# Substitutions in a minibinder against protein adenylyltransferase

The target, protein adenylyltransferase: MKSADEIRKILRECLPEIQKKYGVTSIGIFGSYARGEAAPASDIDIIVEFDKPIGWELVDLADYLESRLHHNVDLVIRRSLHPLIRDTILAEVQYA

The starting minibinder: MRKWMSFGGFFKLARALKRELDETGDIKGVMEKVEKALRELEELKKKDPEFYKYYEPHVPMFRVFLEELRAQ

In silico complex, binder last:
Amino acid sequence: MKSADEIRKILRECLPEIQKKYGVTSIGIFGSYARGEAAPASDIDIIVEFDKPIGWELVDLADYLESRLHHNVDLVIRRSLHPLIRDTILAEVQYA
Amino acid sequence: MRKWMSFGGFFKLARALKRELDETGDIKGVMEKVEKALRELEELKKKDPEFYKYYEPHVPMFRVFLEELRAQ
Repeated sequence: MKSADEIRKILRECLPEIQKKYGVTSIGIFGSYARGEAAPASDIDIIVEFDKPIGWELVDLADYLESRLHHNVDLVIRRSLHPLIRDTILAEVQYA
Repeated sequence: MRKWMSFGGFFKLARALKRELDETGDIKGVMEKVEKALRELEELKKKDPEFYKYYEPHVPMFRVFLEELRAQ
């Protein structure tokens, strides 16, 4: 099971391609993996920002990240976070 | 139905629909499911505006999904 630091390293390596192909401007982890509380079955919670509107590319991005991480991911767009929970999630985010 | 409209449920629905499209090629069927989700969101907005606020950030992405399907 990968640590938060290992996941962030892989995401950092992905950044040039996902920025160019999908317009990703930032990527990070949150949730159980960021807190060091993940179980083997836990999905990796990933937060992203884009410089353009996103459609099916979100699914393609998630599939790409899963292939690089060898683990299921839950992908979340930062600006889509509900205001009531945004600060809580952002407080634990570890950006790549 | 409300479960798929939760914060994580929207992403899982989008992935399931994309997989269905890739596996079956049924553009019309997937479009109908996206259209249904949009109609349910419009009904939620009318019925429970406070609860709708949790899903509002996802509505533009559903519309982009539908537009891309129509272009195929």

All structures and effects described here were predicted by computation, and none was verified by measurement.

## M61F

The first mutant, M61F, was predicted to help binding greatly. The starting binder could not be placed reliably on the target, whereas the mutant settled with F61, in helix 3, against target F50, P53, I54 and I77. In this sequence, the ring may have helped seat the helix on that nonpolar patch. The mutant became the reference, the best design so far and the basis for further substitutions.

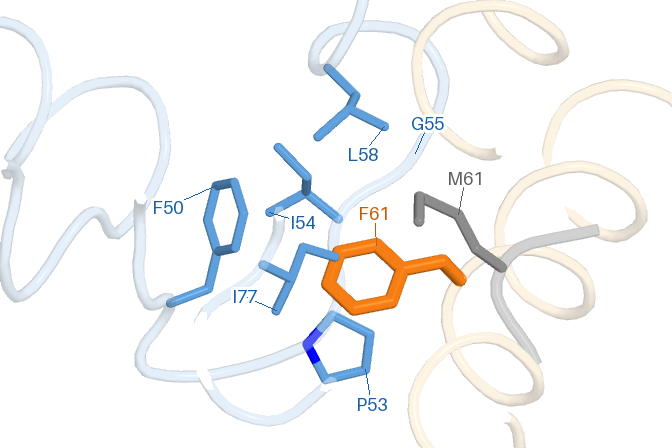
M61F beside target F50, P53, I54 and I77, with the old side chain in gray, the new one in orange and target residues in blue. In every panel, a dashed line is a polar contact in that particular model; a bond that most other predictions lack is treated as absent in the text.

## V64Y/F65N/E68K

Introducing V64Y/F65N/E68K into helix 3 sharply weakened predicted binding. Locally the changes looked reasonable: K68 replaced a repulsion from target E57 with a salt bridge, N65 hydrogen-bonded to the backbone of target W56, and Y64 reached target P53. However, the whole binder shifted, its F7 leaving target F30 and I89 and its F10 leaving target L58. That lost packing may have outweighed the gains. The reference was kept.

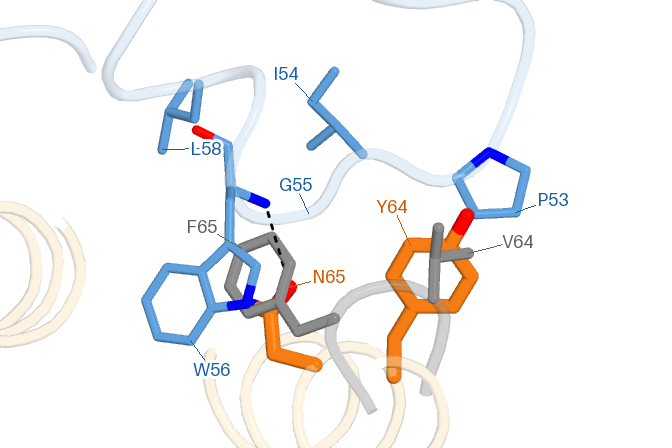
F65N and V64Y with target P53, I54, G55, W56 and L58.

## F11W/V34I/F61Y

F11W/V34I/F61Y was expected to weaken binding severely. In helix 1, the bulkier W11 kept target L58 and L75 but traded V48, F50, V76 and I77 for V59 and A62. Binder Y61 lost target I54, while I34 in helix 2 touched target W56 as valine had. The larger, more polar rings may have suited these nonpolar surfaces poorly, though neither was tested alone. None of the substitutions was retained.

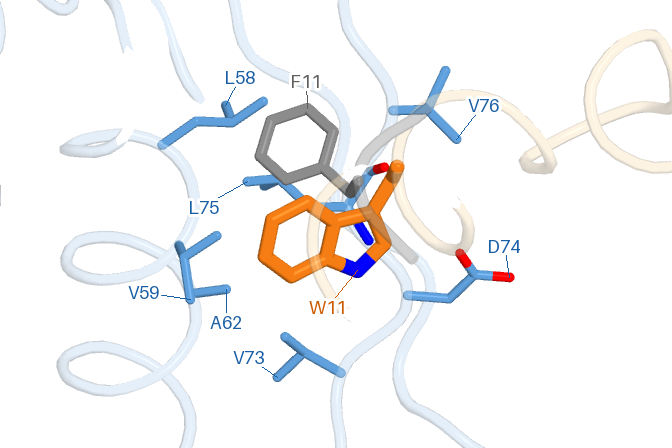
F11W among target L58, V59, A62, L75 and V76.

## F10M

Compared with the reference, F10M came out far worse in the prediction and was discarded. F10, in helix 1, had rested on target L58 and I77, and with methionine there the binder no longer had a dependable placement. Because this substitution stood alone, it suggested that the site needed more than hydrophobicity, perhaps the broad, rigid face of a ring.

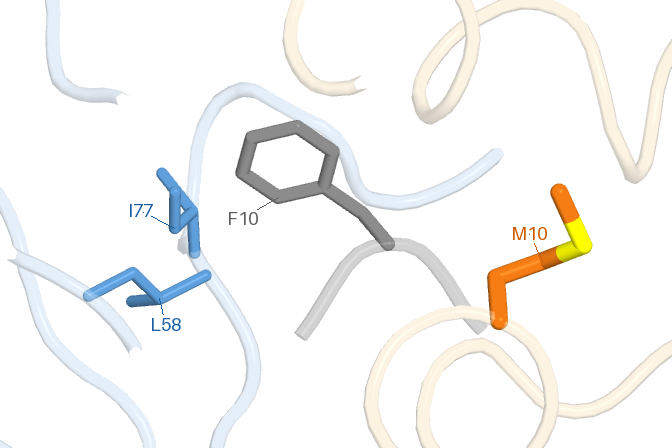
F10M with target L58 and I77.

## R15Y/Y54E/F61I

For R15Y/Y54E/F61I, the predicted outcome was a large loss of affinity. Binder R15 in helix 1 had formed salt bridges with target D63 and E66, Y54 in helix 3 had leaned on target P83, and F61 had covered the patch around target F50. Tyrosine could not supply arginine's positive charge, a plausible cost, but the mutant had no reliable placement from which to read new contacts. The reference stood.

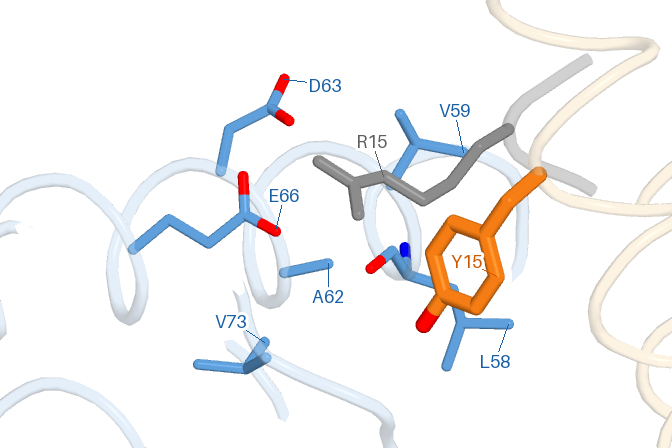
R15Y, laid onto the earlier design's pose, near target V59, A62, D63 and E66.

## A14V/K18R/E68Q

The modelled grip of A14V/K18R/E68Q was tighter than before. In helix 1, V14 settled against target W56, which alanine had only grazed, and R18 added a salt bridge to target D60 and a hydrogen bond to the W56 backbone. Binder Q68 kept its own bond to that backbone and replaced the repulsion from target E57 with a hydrogen bond.

Better charge matching probably helped, although the substitutions were not separated. Binder F11 also gained target A62 while leaving F50, V76 and I77. This mutant became the reference.

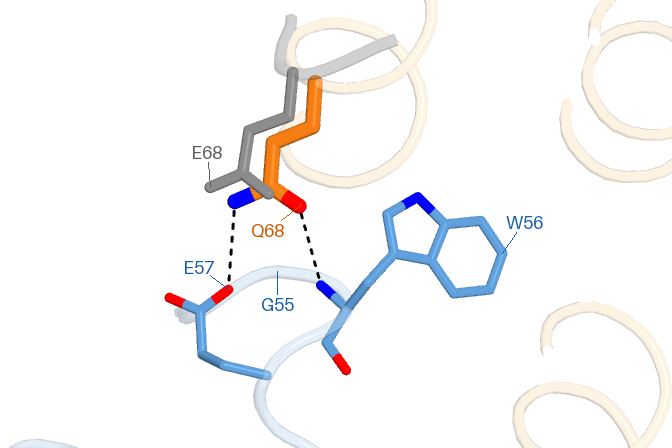
E68Q next to target G55, W56 and E57.

## F65L

Next came F65L, which was predicted to help binding and was carried forward. Leucine in helix 3 still lay against target G55 and W56, though without the earlier backbone hydrogen bond. The packing around W56 rearranged, with binder L21 coming into contact and V34 dropping out. A smaller nonpolar side chain may have let the helices fit more comfortably around the tryptophan.

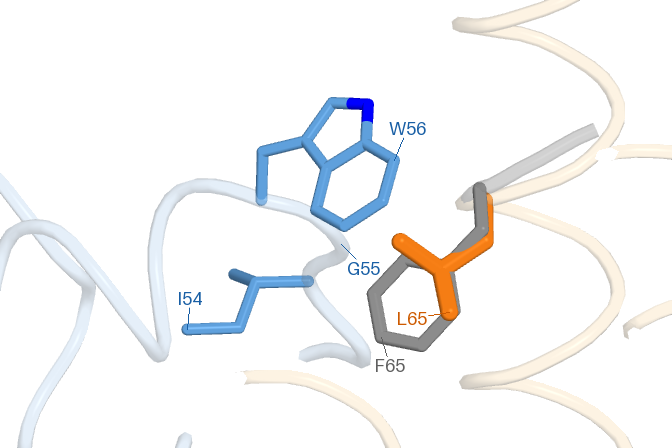
F65L beside target I54, G55 and W56.

## Y55Q/P57V/F61M

Placing Y55Q/P57V/F61M in helix 3 strengthened computed binding and gave a new reference. Q55 gave up tyrosine's contact with target H82, V57 kept proline's contacts with target R79 and S80, and M61 covered the same patch as phenylalanine. Elsewhere, binder F7 gained target L81 and R15 regained target V59, while binder Y54 and H58 lost some packing.

These contacts did not clearly explain the gain, though removing a proline may have steadied the helix. The return to methionine showed that position 61 did not require a ring in this background.

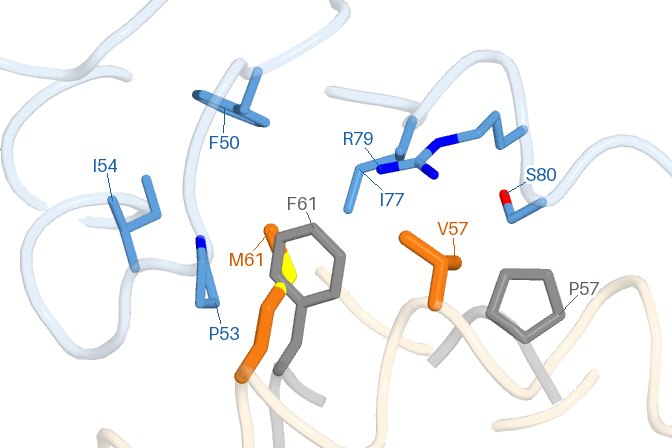
F61M and P57V with target F50, P53, I54, I77, R79 and S80.

## F7Y/V57T/L65N

F7Y/V57T/L65N was expected to weaken binding, so it was set aside. Y7, in a binder loop, lost target L81, and T57 lost target R79. N65 added hydrogen bonds to target W56, but binder L21 withdrew from that residue. Each substitution put a polar group where a nonpolar one had been, and the cost of stripping water from those groups may have exceeded the return.

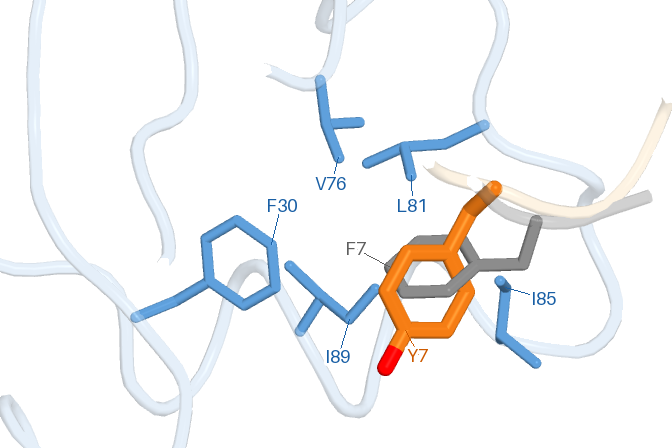
F7Y among target F30, V76, L81, I85 and I89.

## V64I

Against the reference, V64I was predicted to be roughly equivalent and was not adopted. Both side chains in helix 3 touched target P53, I54 and G55, while binder M61 lost target F50 in the mutant. The extra carbon reached no new partner, which suggested that the site tolerated a little more bulk without rewarding it.

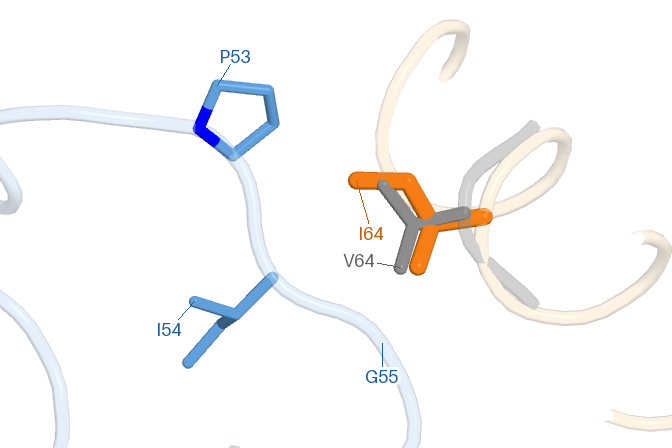
V64I alongside target P53, I54 and G55.

## F7P/F11M/V30W

The prediction for F7P/F11M/V30W was a steep drop in affinity. P7 kept target V76 and L81 but no longer reached F30, I85 or I89. M11 and W30, the latter in helix 2, kept their predecessors' partners, although target W56 lost its packing with binder L17 and its hydrogen bond with R18. A poorly filled site at position 7 was a plausible contributor, as was crowding near W56. The reference was unchanged.

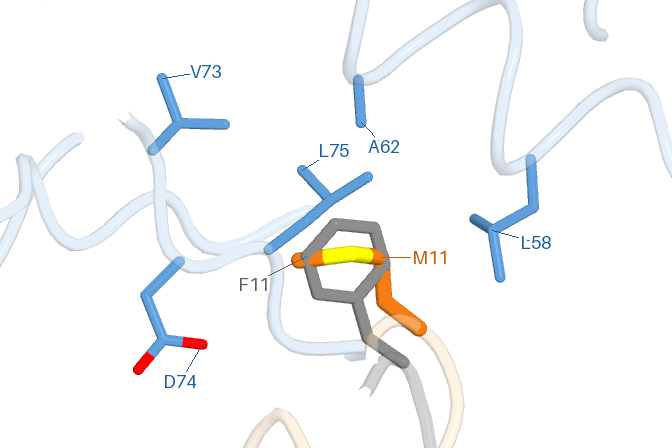
F11M with target L58, A62, D74 and L75.

## R18K/F51L/Y54F

The R18K/F51L/Y54F mutant was modelled to hold the target about as tightly as the reference, which stayed in place. K18 lost the salt bridge to target D60 and the hydrogen bond to the W56 backbone. In helix 3, L51 only brushed target H82, and F54 kept target P83 but lost S80. These interactions seemed dispensable here, a caution against crediting R18 alone for the earlier gain.

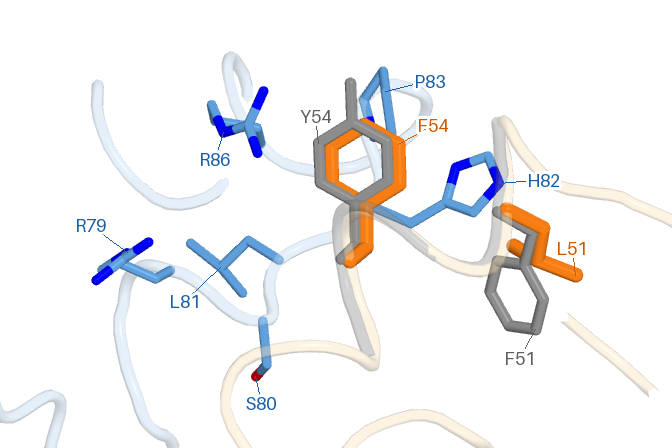
Y54F and F51L near target S80, H82 and P83.

## F11G/V57W/L65M

The combination F11G/V57W/L65M was predicted to hurt binding and was not kept. Without a side chain, G11 made only glancing contact with target L58 and L75 and lost A62 and D74. W57 spread onto target K52, P53 and I77, and M65 stayed on target G55 and W56. The new packing apparently failed to make up for the missing ring, and glycine may also have loosened helix 1.

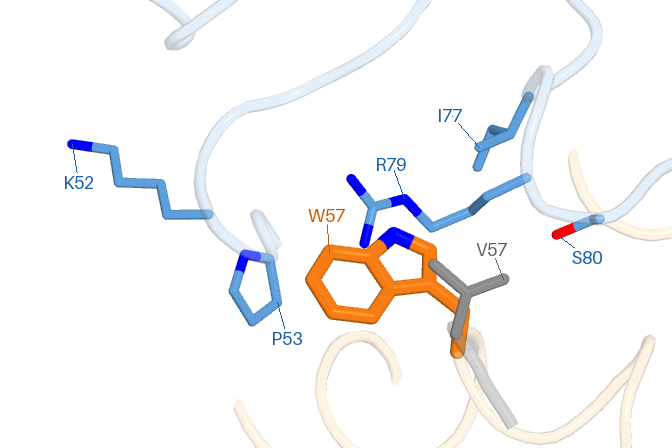
V57W beside target K52, P53, I77, R79 and S80.

## F7E/V14Y/V57G

Making F7E/V14Y/V57G in the binder weakened its predicted binding. Neither E7 nor G57 held a lasting contact with the target. Y14 moved from target W56 to G55, L58 and V59, and binder V30 also left W56. A carboxylate was probably a poor match for the hydrophobic cluster that F7 had occupied, though its share of the loss could not be isolated. The reference was retained.

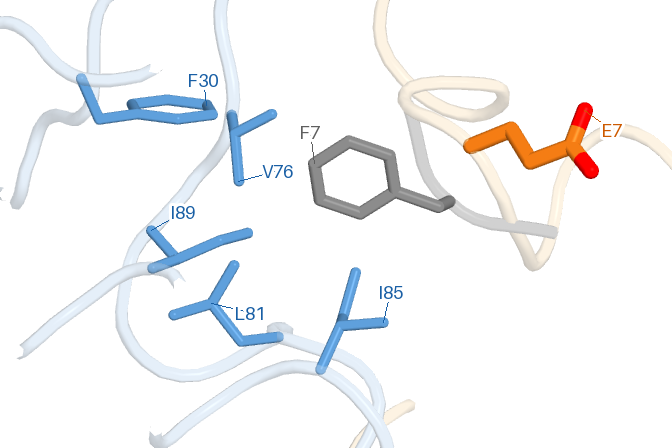
F7E with target F30, V76, L81, I85 and I89.

## K12M

K12M was expected to leave binding essentially as it was. Lysine in helix 1 had only skimmed target D74, and methionine found no stable partner. Opposite charges in such loose contact probably contributed little, so there was little to lose. The reference kept its lysine.

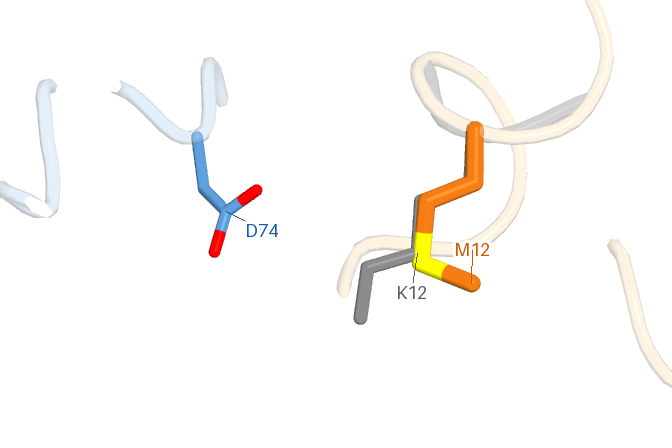
K12M near target D74.

## Q68Y

Relative to the reference, Q68Y was computed to bind less well and was dropped. Tyrosine still lay against target W56, but it lost glutamine's hydrogen bonds to the W56 backbone and to target E57. Binder L21, M61 and V64 also shed some packing. This single substitution suggested that position 68 was better served by a well-placed amide than by aromatic bulk.

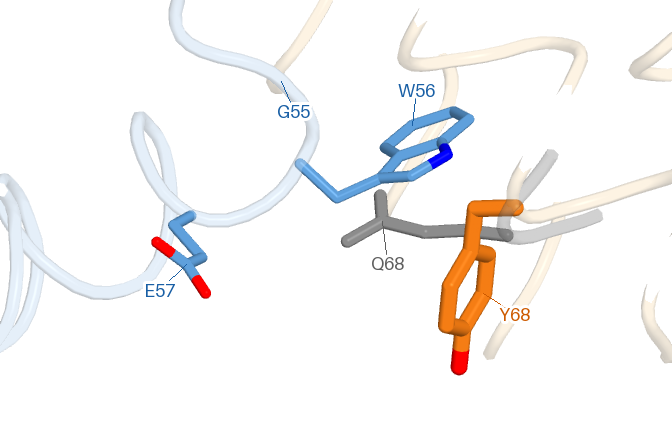
Q68Y beside target G55, W56 and E57.

## L65M

For L65M, the prediction was no appreciable change in affinity, and leucine stayed. M65 kept target G55 and W56 and gained a backbone hydrogen bond to W56, while binder R15, L21 and M61 lost contact with target V59, W56 and F50, respectively. The position seemed to accept either medium-sized nonpolar side chain.

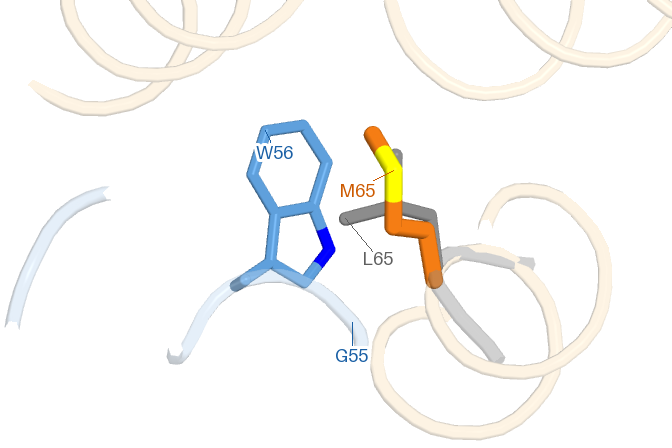
L65M against target G55 and W56.

## F10D/F11A/V57T

The predicted hold of F10D/F11A/V57T on the target was far looser than before. D10 and A11 formed backbone hydrogen bonds with target L75, and T57 hydrogen-bonded to target S80. Yet position 10 lost target L58, position 11 lost A62 and D74, and binder F7 came away from target F30, V76 and L81. The added polar contacts apparently could not replace the aromatic packing, and the mutant was discarded.

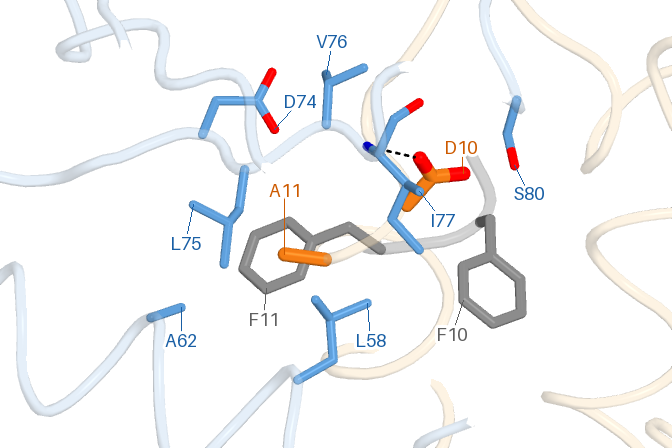
F11A and F10D with target L58, A62, D74, L75, V76 and I77.

## A14V/K18R/Y55Q/P57V/F65L/E68Q

The best design overall was the reference established by Y55Q/P57V/F61M. It was predicted to bind far better than the start, with a confidently modelled interface. It carried A14V/K18R/Y55Q/P57V/F65L/E68Q, position 61 having returned to methionine.

Its sequence: MRKWMSFGGFFKLVRALRRELDETGDIKGVMEKVEKALRELEELKKKDPEFYKYQEVHVPMFRVLLEQLRAQ

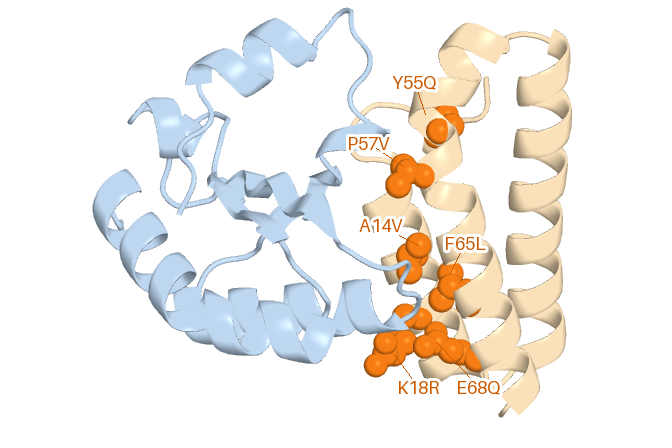
The whole final complex, with the target in pale blue, the binder in pale orange and the side chains that differ from the start as orange spheres.

The predictions favored phenylalanines at binder positions 7, 10 and 11. F7 lay among target F30, V76, L81, I85 and I89, F10 on L58 and I77, and F11 on L58, A62, D74 and L75. Every mutant that replaced one of them fared worse, although only F10 was changed alone.

They also favored a nonpolar enclosure for target W56, built from binder V14, L17, L21, V30, L65 and L69, with leucine or methionine preferred at 65. Along helix 3, methionine or phenylalanine at 61 covered target F50, P53, I54 and I77, depending on the background. Valine or isoleucine served at 64, and V57 met target R79 and S80.

At the target's acidic residues, the favored design placed R15 against D63 and E66 and a neutral, hydrogen-bonding Q68 beside E57. Binder positions 12, 18, 51 and 54 tolerated the modest changes tried. The predictions argued against tyrosine at 68, against shrinking the three phenylalanines or making them polar, and against gaining hydrogen bonds or salt bridges at the expense of hydrophobic packing.